Side-chain replacements in a minibinder for a bacterial heme-binding protein

The target is a bacterial heme-binding protein: MKMQLKSFLSTAAAVFIGLTLVSGAQADGHIKNKRVLTLDLAKKIADGCEAHYAKQTDWRPLNIAVVDDGGNLKVFRRMDNSFLMSIDIALLKANTAAGLPFPTRMVGELAFGKDGQPGLVPGIADIPGVAAFPGGLPIMTSDGQHIGAIGVSGATGDQDEECAQAGIDAVKDML

The starting design is a 63-residue minibinder: MQVRLVDAWENEDGNIVYRFQIEDPHGRPLAYLDLEGRDLAHVDELADRFKAILEEYGYKVVS

Predicted starting complex, target first:
Amino acid sequence: MKMQLKSFLSTAAAVFIGLTLVSGAQADGHIKNKRVLTLDLAKKIADGCEAHYAKQTDWRPLNIAVVDDGGNLKVFRRMDNSFLMSIDIALLKANTAAGLPFPTRMVGELAFGKDGQPGLVPGIADIPGVAAFPGGLPIMTSDGQHIGAIGVSGATGDQDEECAQAGIDAVKDML
Amino acid sequence: MQVRLVDAWENEDGNIVYRFQIEDPHGRPLAYLDLEGRDLAHVDELADRFKAILEEYGYKVVS
Repeated sequence: MKMQLKSFLSTAAAVFIGLTLVSGAQADGHIKNKRVLTLDLAKKIADGCEAHYAKQTDWRPLNIAVVDDGGNLKVFRRMDNSFLMSIDIALLKANTAAGLPFPTRMVGELAFGKDGQPGLVPGIADIPGVAAFPGGLPIMTSDGQHIGAIGVSGATGDQDEECAQAGIDAVKDML
Repeated sequence: MQVRLVDAWENEDGNIVYRFQIEDPHGRPLAYLDLEGRDLAHVDELADRFKAILEEYGYKVVS
């Protein structure tokens, strides 16, 4: 007496083996995702500084550098008749604010002190490629992620920083 | 960004070093900054000044 082995070919189980692929890939700590500054946003930041500059009287011509969080140049704008050294100084401010990452005014305070106090880190001003004076600002998302920096040079340090801040302010809603 | 004291040691010169980590909001390191004082009281004074500068510029100091 032998049992009939009838395989039930159930044609009714289109089992959606749901490709609920669990996004549980174990790439954590080896390869990371980050938010990055786009060219479009970098252009808008430079435009914001230029728009602010256009409202000023008696400012010298500027250079505007926008870099990503790796210090890679995204946008550079040289106004006509800006003095030659302000080209490299704008780049230096942008890269400093991307790399530390602090406002270059704060780097100056760390290097040289303020209000009769000596600098906490005087050697920071001796590091090649560091700008220790105003005109460089980090670019932060609204939740505090560092995505790049802007460096401005050609006017006074205060005016340079004011233009940099106006550039960031112009895109605040997109950050 | 936020800033955290992550290490302290005595160096070969007998000075006390505080290492501060500059980090993103998720705790990922962006940079390190070392303060060096002659003794614990001195480096604590330097750290208090650094924290005051950080607060002036709107940075959070976390533990």

The site is largely hydrophobic. The binder's helix lies against target residues F102, M106, L110 and L120, with charged E109 and K114 nearby, while its strands and loops reach P101, V121 and the stretch from M140 to H146. Below, residues numbered up to 63 are the binder's and higher numbers are the target's. All complexes are computer models, so every binding outcome is a prediction rather than a measurement.

1. In the binder's helix, R49 touches Q117 and L120 and hydrogen-bonds to the P118 backbone, while I53 rests on M106, E109 and L120. Is R49H with I53N a gain in affinity? No, predicted affinity falls sharply. The variant has no reliable pose, but histidine probably lacks arginine's reach, and asparagine puts a polar group on a greasy surface.

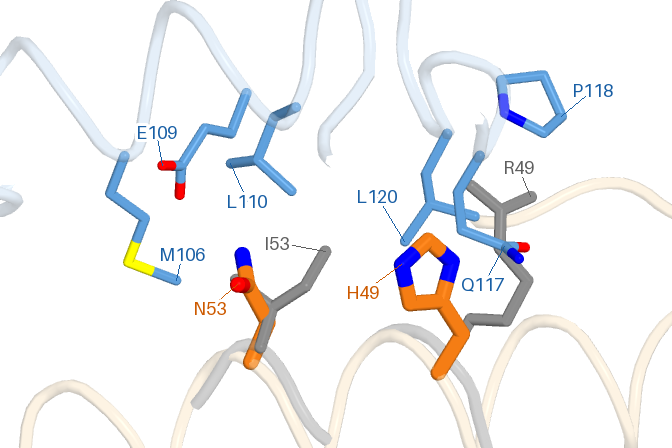
R49H and I53N, with old side chains in gray, new ones in orange and target residues, including M106, P118 and L120, in blue. Dashes in these pictures mark polar contacts in a single prediction; only those that persist from model to model count as bonds in the text.

2. F50 lies against L110 and L120, one helical turn from I53 and its contact with M106. Does F50I with I53K favor or disfavor binding? It strongly disfavors predicted binding. With no trustworthy pose to inspect, a plausible explanation is that the helix loses an aromatic ring while gaining a charge that is costly to bury.

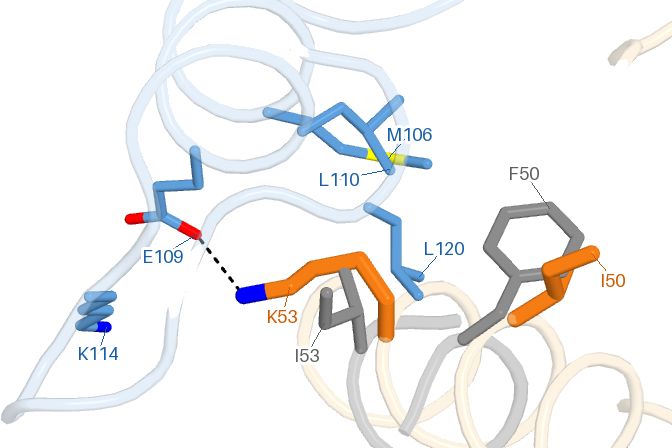
F50I and I53K beside target M106, E109, L110 and L120.

3. Also in the helix, L46 touches L120, and L54 meets F102 and M106. Any binding penalty from L46M with L54A? None; the predicted bonus is large, and this becomes the running best. M46 stays on L120, A54 only grazes M106, and the binder shifts, with F50 trading L120 for F102. The smaller alanine may let the helix settle differently, though neither replacement is tested alone.

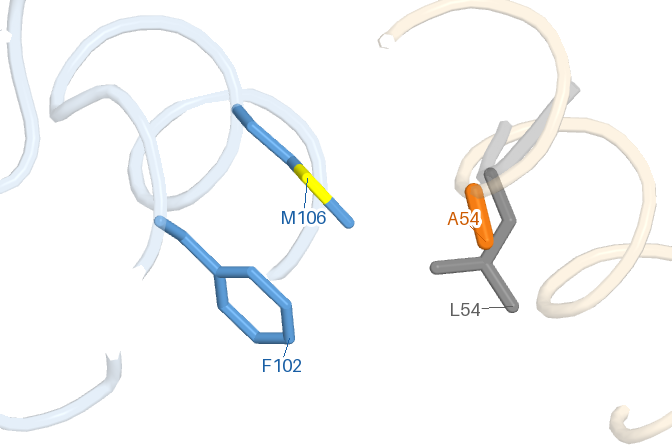
L54A beside target F102 and M106.

4. L35, on the third strand, just brushes L120 and V121, near R49 and its bond to P118. Does the L35F, R49E variant bind more tightly than the running best? No; modelled binding is much weaker. In a shifted pose, F35 packs against both neighbors, but E49 keeps only L120. Glutamate cannot donate a hydrogen bond to the P118 backbone, a loss that may outweigh the added packing.

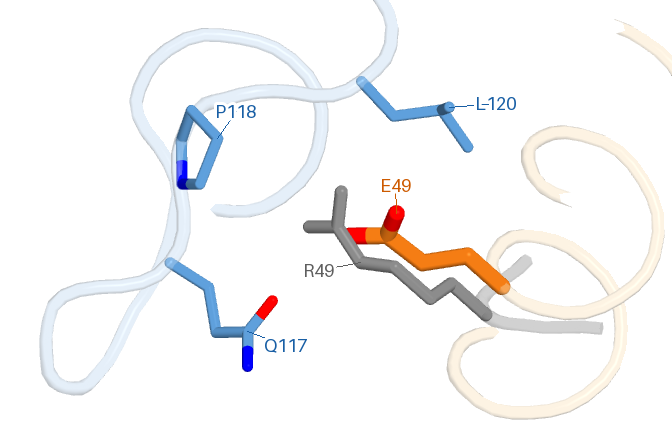
R49E beside target Q117, P118 and L120.

5. Strand residue D34 skims V121, whereas helix residue Y57 contacts P103, R105 and M106 and hydrogen-bonds to E109. Does D34Y with Y57V raise affinity? No, it greatly reduces computed affinity, and no dependable pose emerges. Valine has neither tyrosine's broad ring nor its hydroxyl, which makes it a likely cause, although the bulk added at 34 could contribute.

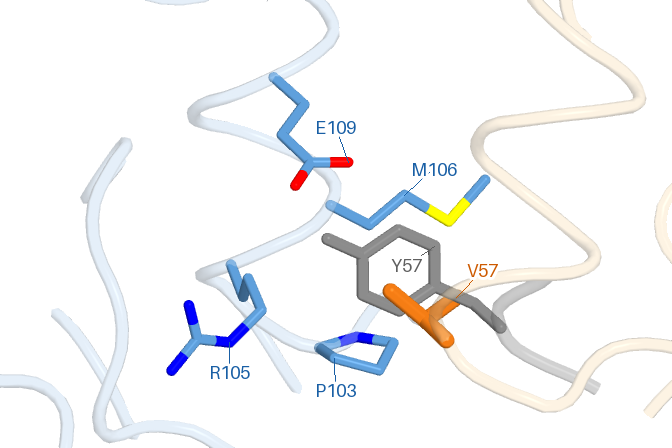
Y57V among target P103, R105, M106 and E109.

6. Strand residue L33 touches V121, and loop residue Y59 lies on F102 and P103 while bonding to the P101 backbone. Does L33I with Y59F help or hinder binding? It hinders predicted binding. The pose moves: I33 meets F102, F59 sits on F102 and M106 without the hydrogen bond, I22 leaves P101 and F50 leaves F102. The cost may lie in this wider rearrangement.

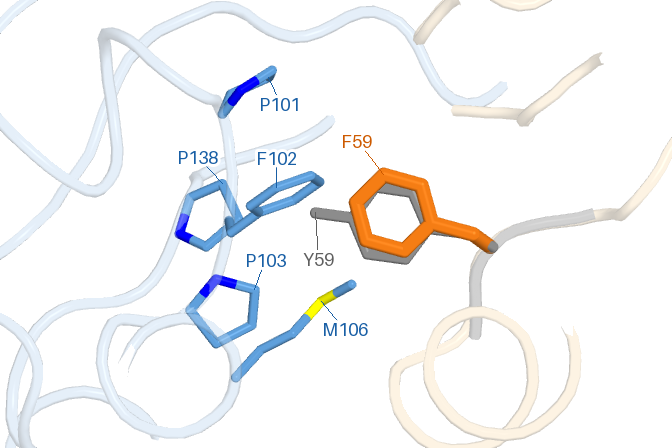
Y59F near target P101, F102, P103 and M106.

7. R49 and Y59 each bond to the target's backbone, at P118 and P101 respectively. Is there a penalty for R49K with Y59F? Yes, a heavy one is predicted. Both bonds disappear, the binder shifts and F50 leaves F102. K49 keeps L120 and bonds to Q117 instead. Since the previous variant also carries Y59F and suffers less, positive charge alone seems insufficient at 49.

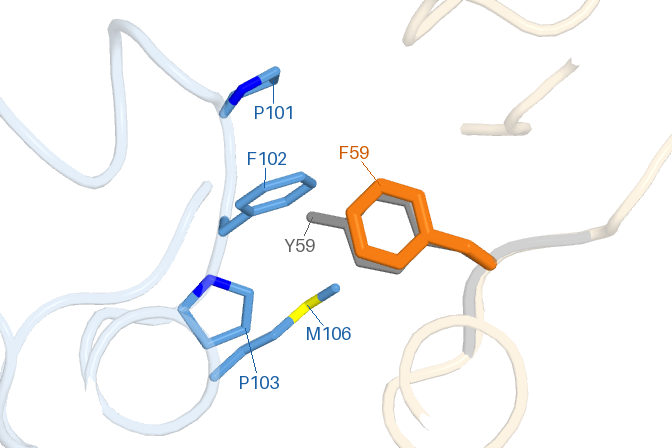
Y59F near target P101, F102, P103 and M106, with the old binder laid onto the new pose.

8. A31, on the third strand, touches L100, and I53 now contacts M106, E109 and L110. Does the A31S, I53L variant bind more tightly than the running best? Yes, it is predicted to, and both replacements carry forward. S31 hydrogen-bonds to the L100 backbone, while L53 keeps the same partners. A shift in pose adds packing of L33 on L110 and Y57 on E109, though I22 leaves P101. Serine's new bond plausibly helps while adding little bulk.

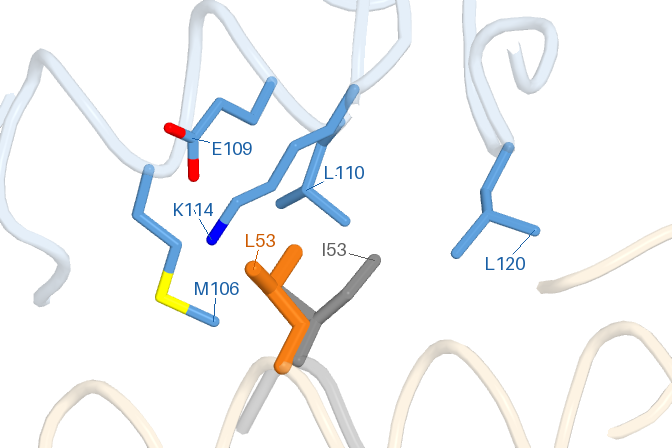
I53L beside target M106, E109 and L110.

9. I22, on the second strand, rests on F102, and loop residue P25 touches G144. Is I22V with P25D a gain in affinity? Yes, computed affinity improves, making this the running best. V22 contacts both P101 and F102, and D25 forms a backbone-to-backbone hydrogen bond with G144. Elsewhere, M1 reaches P138, H26 bonds to the D143 backbone and S31 packs against L100. Replacing proline frees a backbone NH and may let the loop fit better.

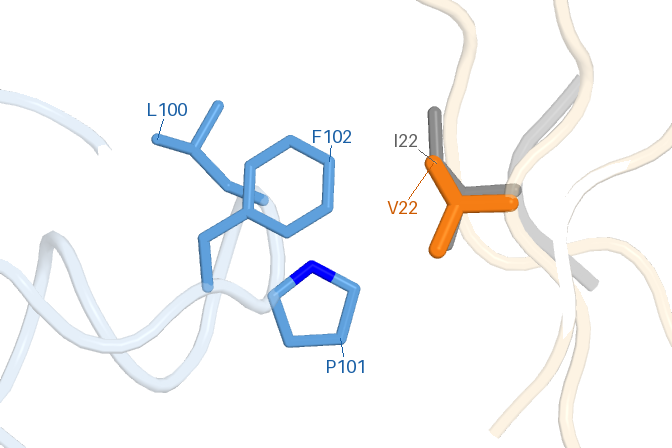
I22V beside target L100, P101 and F102.

10. Loop residue D24 lightly brushes G144, Q145 and H146, while strand residue L30 covers P101. Does D24N with L30D favor or disfavor binding? It heavily disfavors modelled binding. D30 makes no lasting contact and N24 only grazes P101. V22 loses P101, M1 loses P138 and D25 loses its bond to G144. New contacts from H26 to Q145 and R28 to D69 apparently cannot make up for these losses.

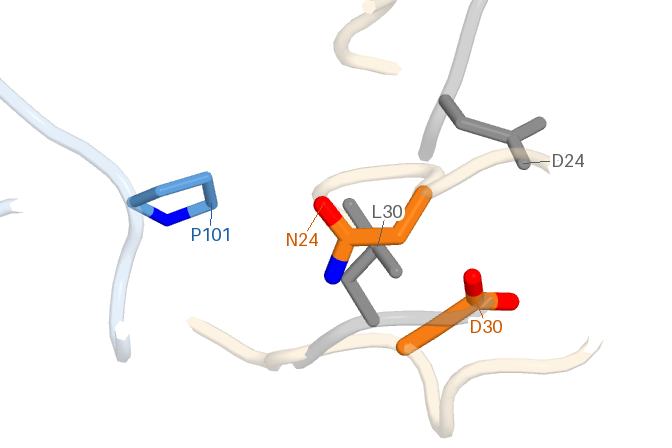
D24N and L30D near target P101, with the old binder laid onto the new pose.

11. S31 bonds to the L100 backbone, and L53 nestles among M106, E109 and L110. Any binding penalty from S31I with L53Q? Yes, a large predicted penalty. I31 touches L100 without the bond, Q53 keeps M106 and L110 and bonds to E109, and L33 loses L110. Removing serine's hydroxyl and placing an amide among hydrophobic neighbors could both be costly.

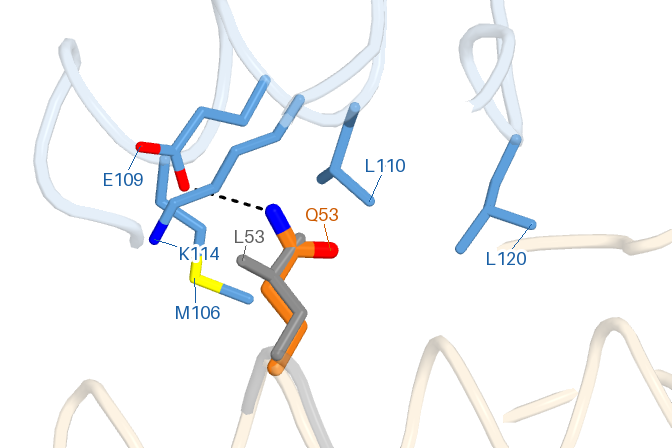
L53Q beside target M106, E109 and L110.

12. One turn beyond L53 and its seat on M106, E109 and L110, E56 forms a salt bridge with K114. Does the L53I, E56D variant bind more tightly? No, predicted binding is essentially unchanged, so the running best stays. I53 keeps the same partners, but the shorter D56 loses the bridge, and the packing of L33 on L110 and Y57 on E109 lapses. The bridge seems to be worth little, perhaps because water competes for both charges.

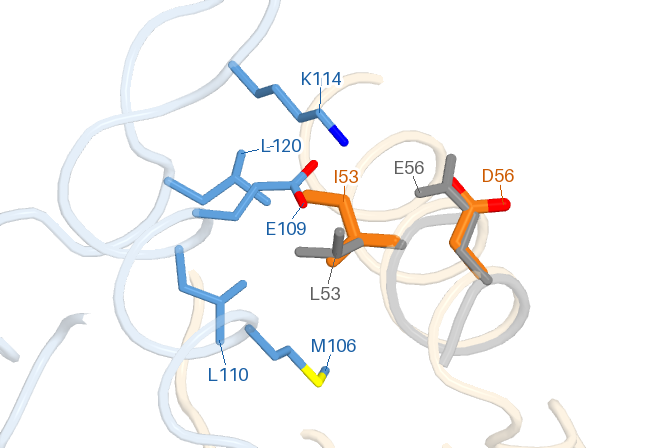
L53I and E56D near target M106, E109, L110 and K114.

13. V22 touches P101 and F102, while helix residue E55 has no stable target partner. Does V22I with E55R raise affinity? No, computed affinity is about the same, and neither is kept. I22 makes the same contacts and R55 stays unengaged. This tolerance hints that the gain in variant 9 owes more to P25D than to valine.

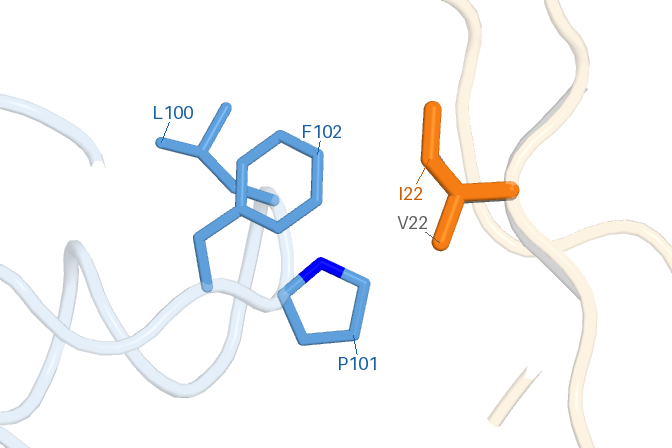
V22I beside target L100, P101 and F102.

14. Loop residues H26 and Y59 bond to the backbone at D143 and P101 respectively. Does H26N with Y59F help or hinder binding? It is predicted to do neither, and the running best stands. N26 preserves the D143 bond. F59 lies on F102 and M106 without bonding to P101, while V22 loses P101 and F50 loses F102. Tyrosine's hydroxyl looks dispensable here, which casts more suspicion on L33I and R49K in variants 6 and 7.

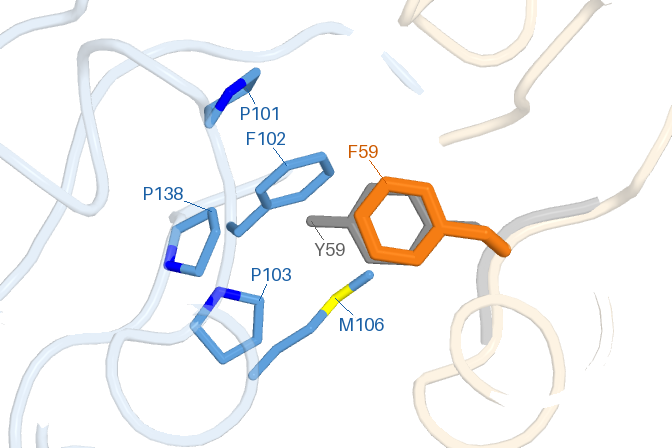
Y59F near target P101, F102, P103 and M106.

15. V22 sits on P101 and F102, and L53 on M106, E109 and L110. Is there a penalty for V22L with L53F? Yes, a steep one in the model. L22 loses P101, F53 loses E109 and S31 no longer packs against L100. Both replacements are hydrophobic, so size and shape are the likely trouble.

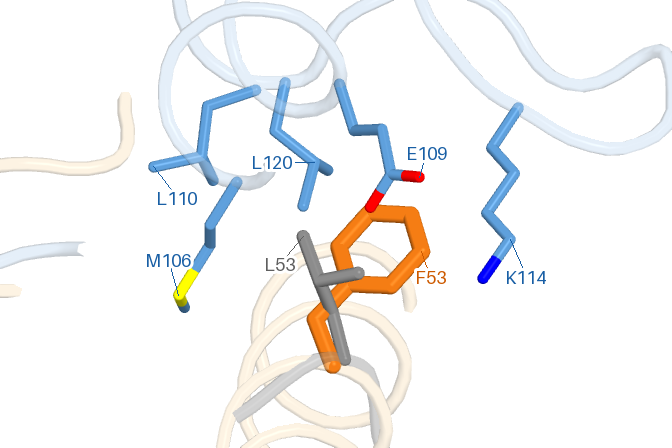
L53F beside target M106, E109 and L110.

16. R49 spans Q117, P118 and L120, while L53 engages M106, E109 and L110. Does the R49H, L53Y variant bind more tightly than the running best? No; predicted binding is far weaker. H49 retains only L120, and Y53 leaves M106 and E109 to lie against L110, K114 and L120. Histidine appears too short for its site and tyrosine too large for its own.

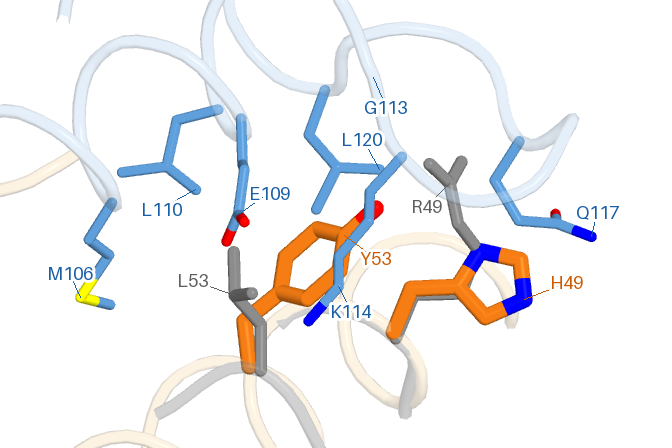
R49H and L53Y among target M106, L110, K114, Q117 and L120.

17. The binder's first residue, M1, tucks among P101, P138, M140 and H146, and M46 touches L120. Is M1E with M46W a gain in affinity? No, expected affinity drops greatly. W46 adds P118, but E1 holds only M140, and D25 and H26 lose their bonds to the target backbone. A charge probably suits methionine's largely nonpolar niche poorly, though tryptophan's bulk may share the blame.

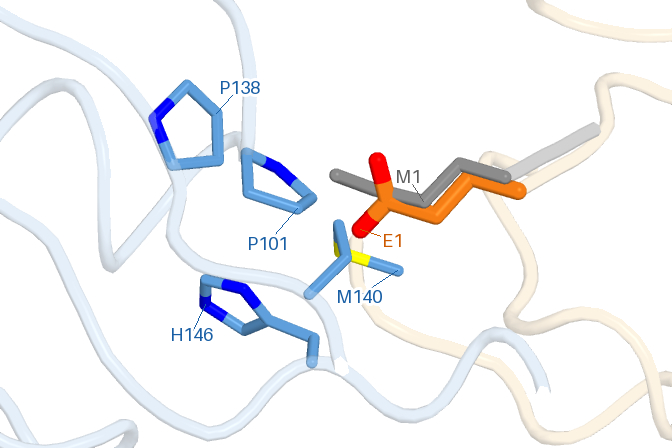
M1E among target P101, P138, M140 and H146.

18. Helix residue L40 has no consistent target contact, while M46 leans on L120. Does L40E with M46K favor or disfavor binding? In the model it does neither, and the pair is not kept. E40 remains unengaged and K46 still touches L120, presumably through the hydrocarbon part of its chain. Methionine thus seems unnecessary at 46, pointing indirectly to L54A in variant 3.

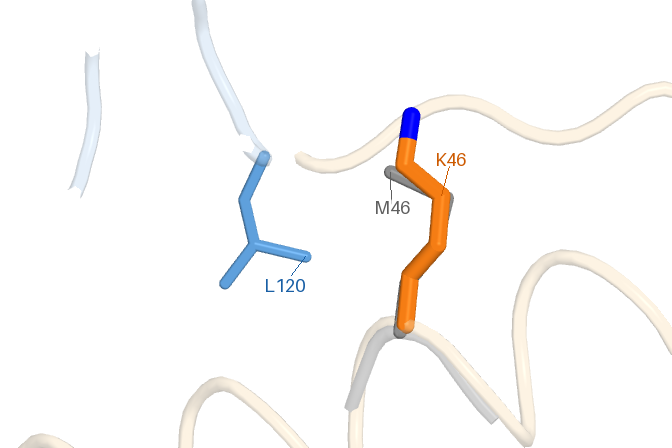
M46K beside target L120.

The best design overall is variant 9, which carries I22V, P25D, A31S, L46M, I53L and L54A. Its interface is modelled with confidence, and its predicted binding is far better than the start's. Its sequence is: MQVRLVDAWENEDGNIVYRFQVEDDHGRPLSYLDLEGRDLAHVDEMADRFKALAEEYGYKVVS

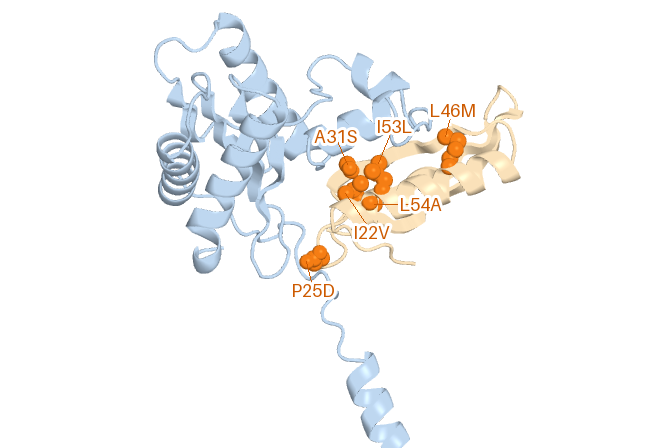
The final complex, with the target in pale blue, the binder in pale orange and side chains that differ from the start as orange spheres.

Against this target, the predictions favor a closely fitted hydrophobic center over F102, M106 and L110: phenylalanine at binder position 50, leucine or isoleucine at 53, a small residue at 54, tyrosine at 57 and an aromatic ring at 59. M1, L30 and valine or isoleucine at 22 cover P101, while L33 meets L110 and V121. Around that center they favor hydrogen bonds to the target's backbone, from R49, S31 and a loop with aspartate in place of proline at 25 and histidine or asparagine at 26. Positions 40, 46, 55 and 56 tolerate the replacements tried.

Because the replacements come in pairs, each position's preference is an inference. Still, the predictions argue against polar or aromatic residues at 53, acids at 1 or 30, smaller side chains at 50 or 57, and giving up arginine at 49, even for lysine.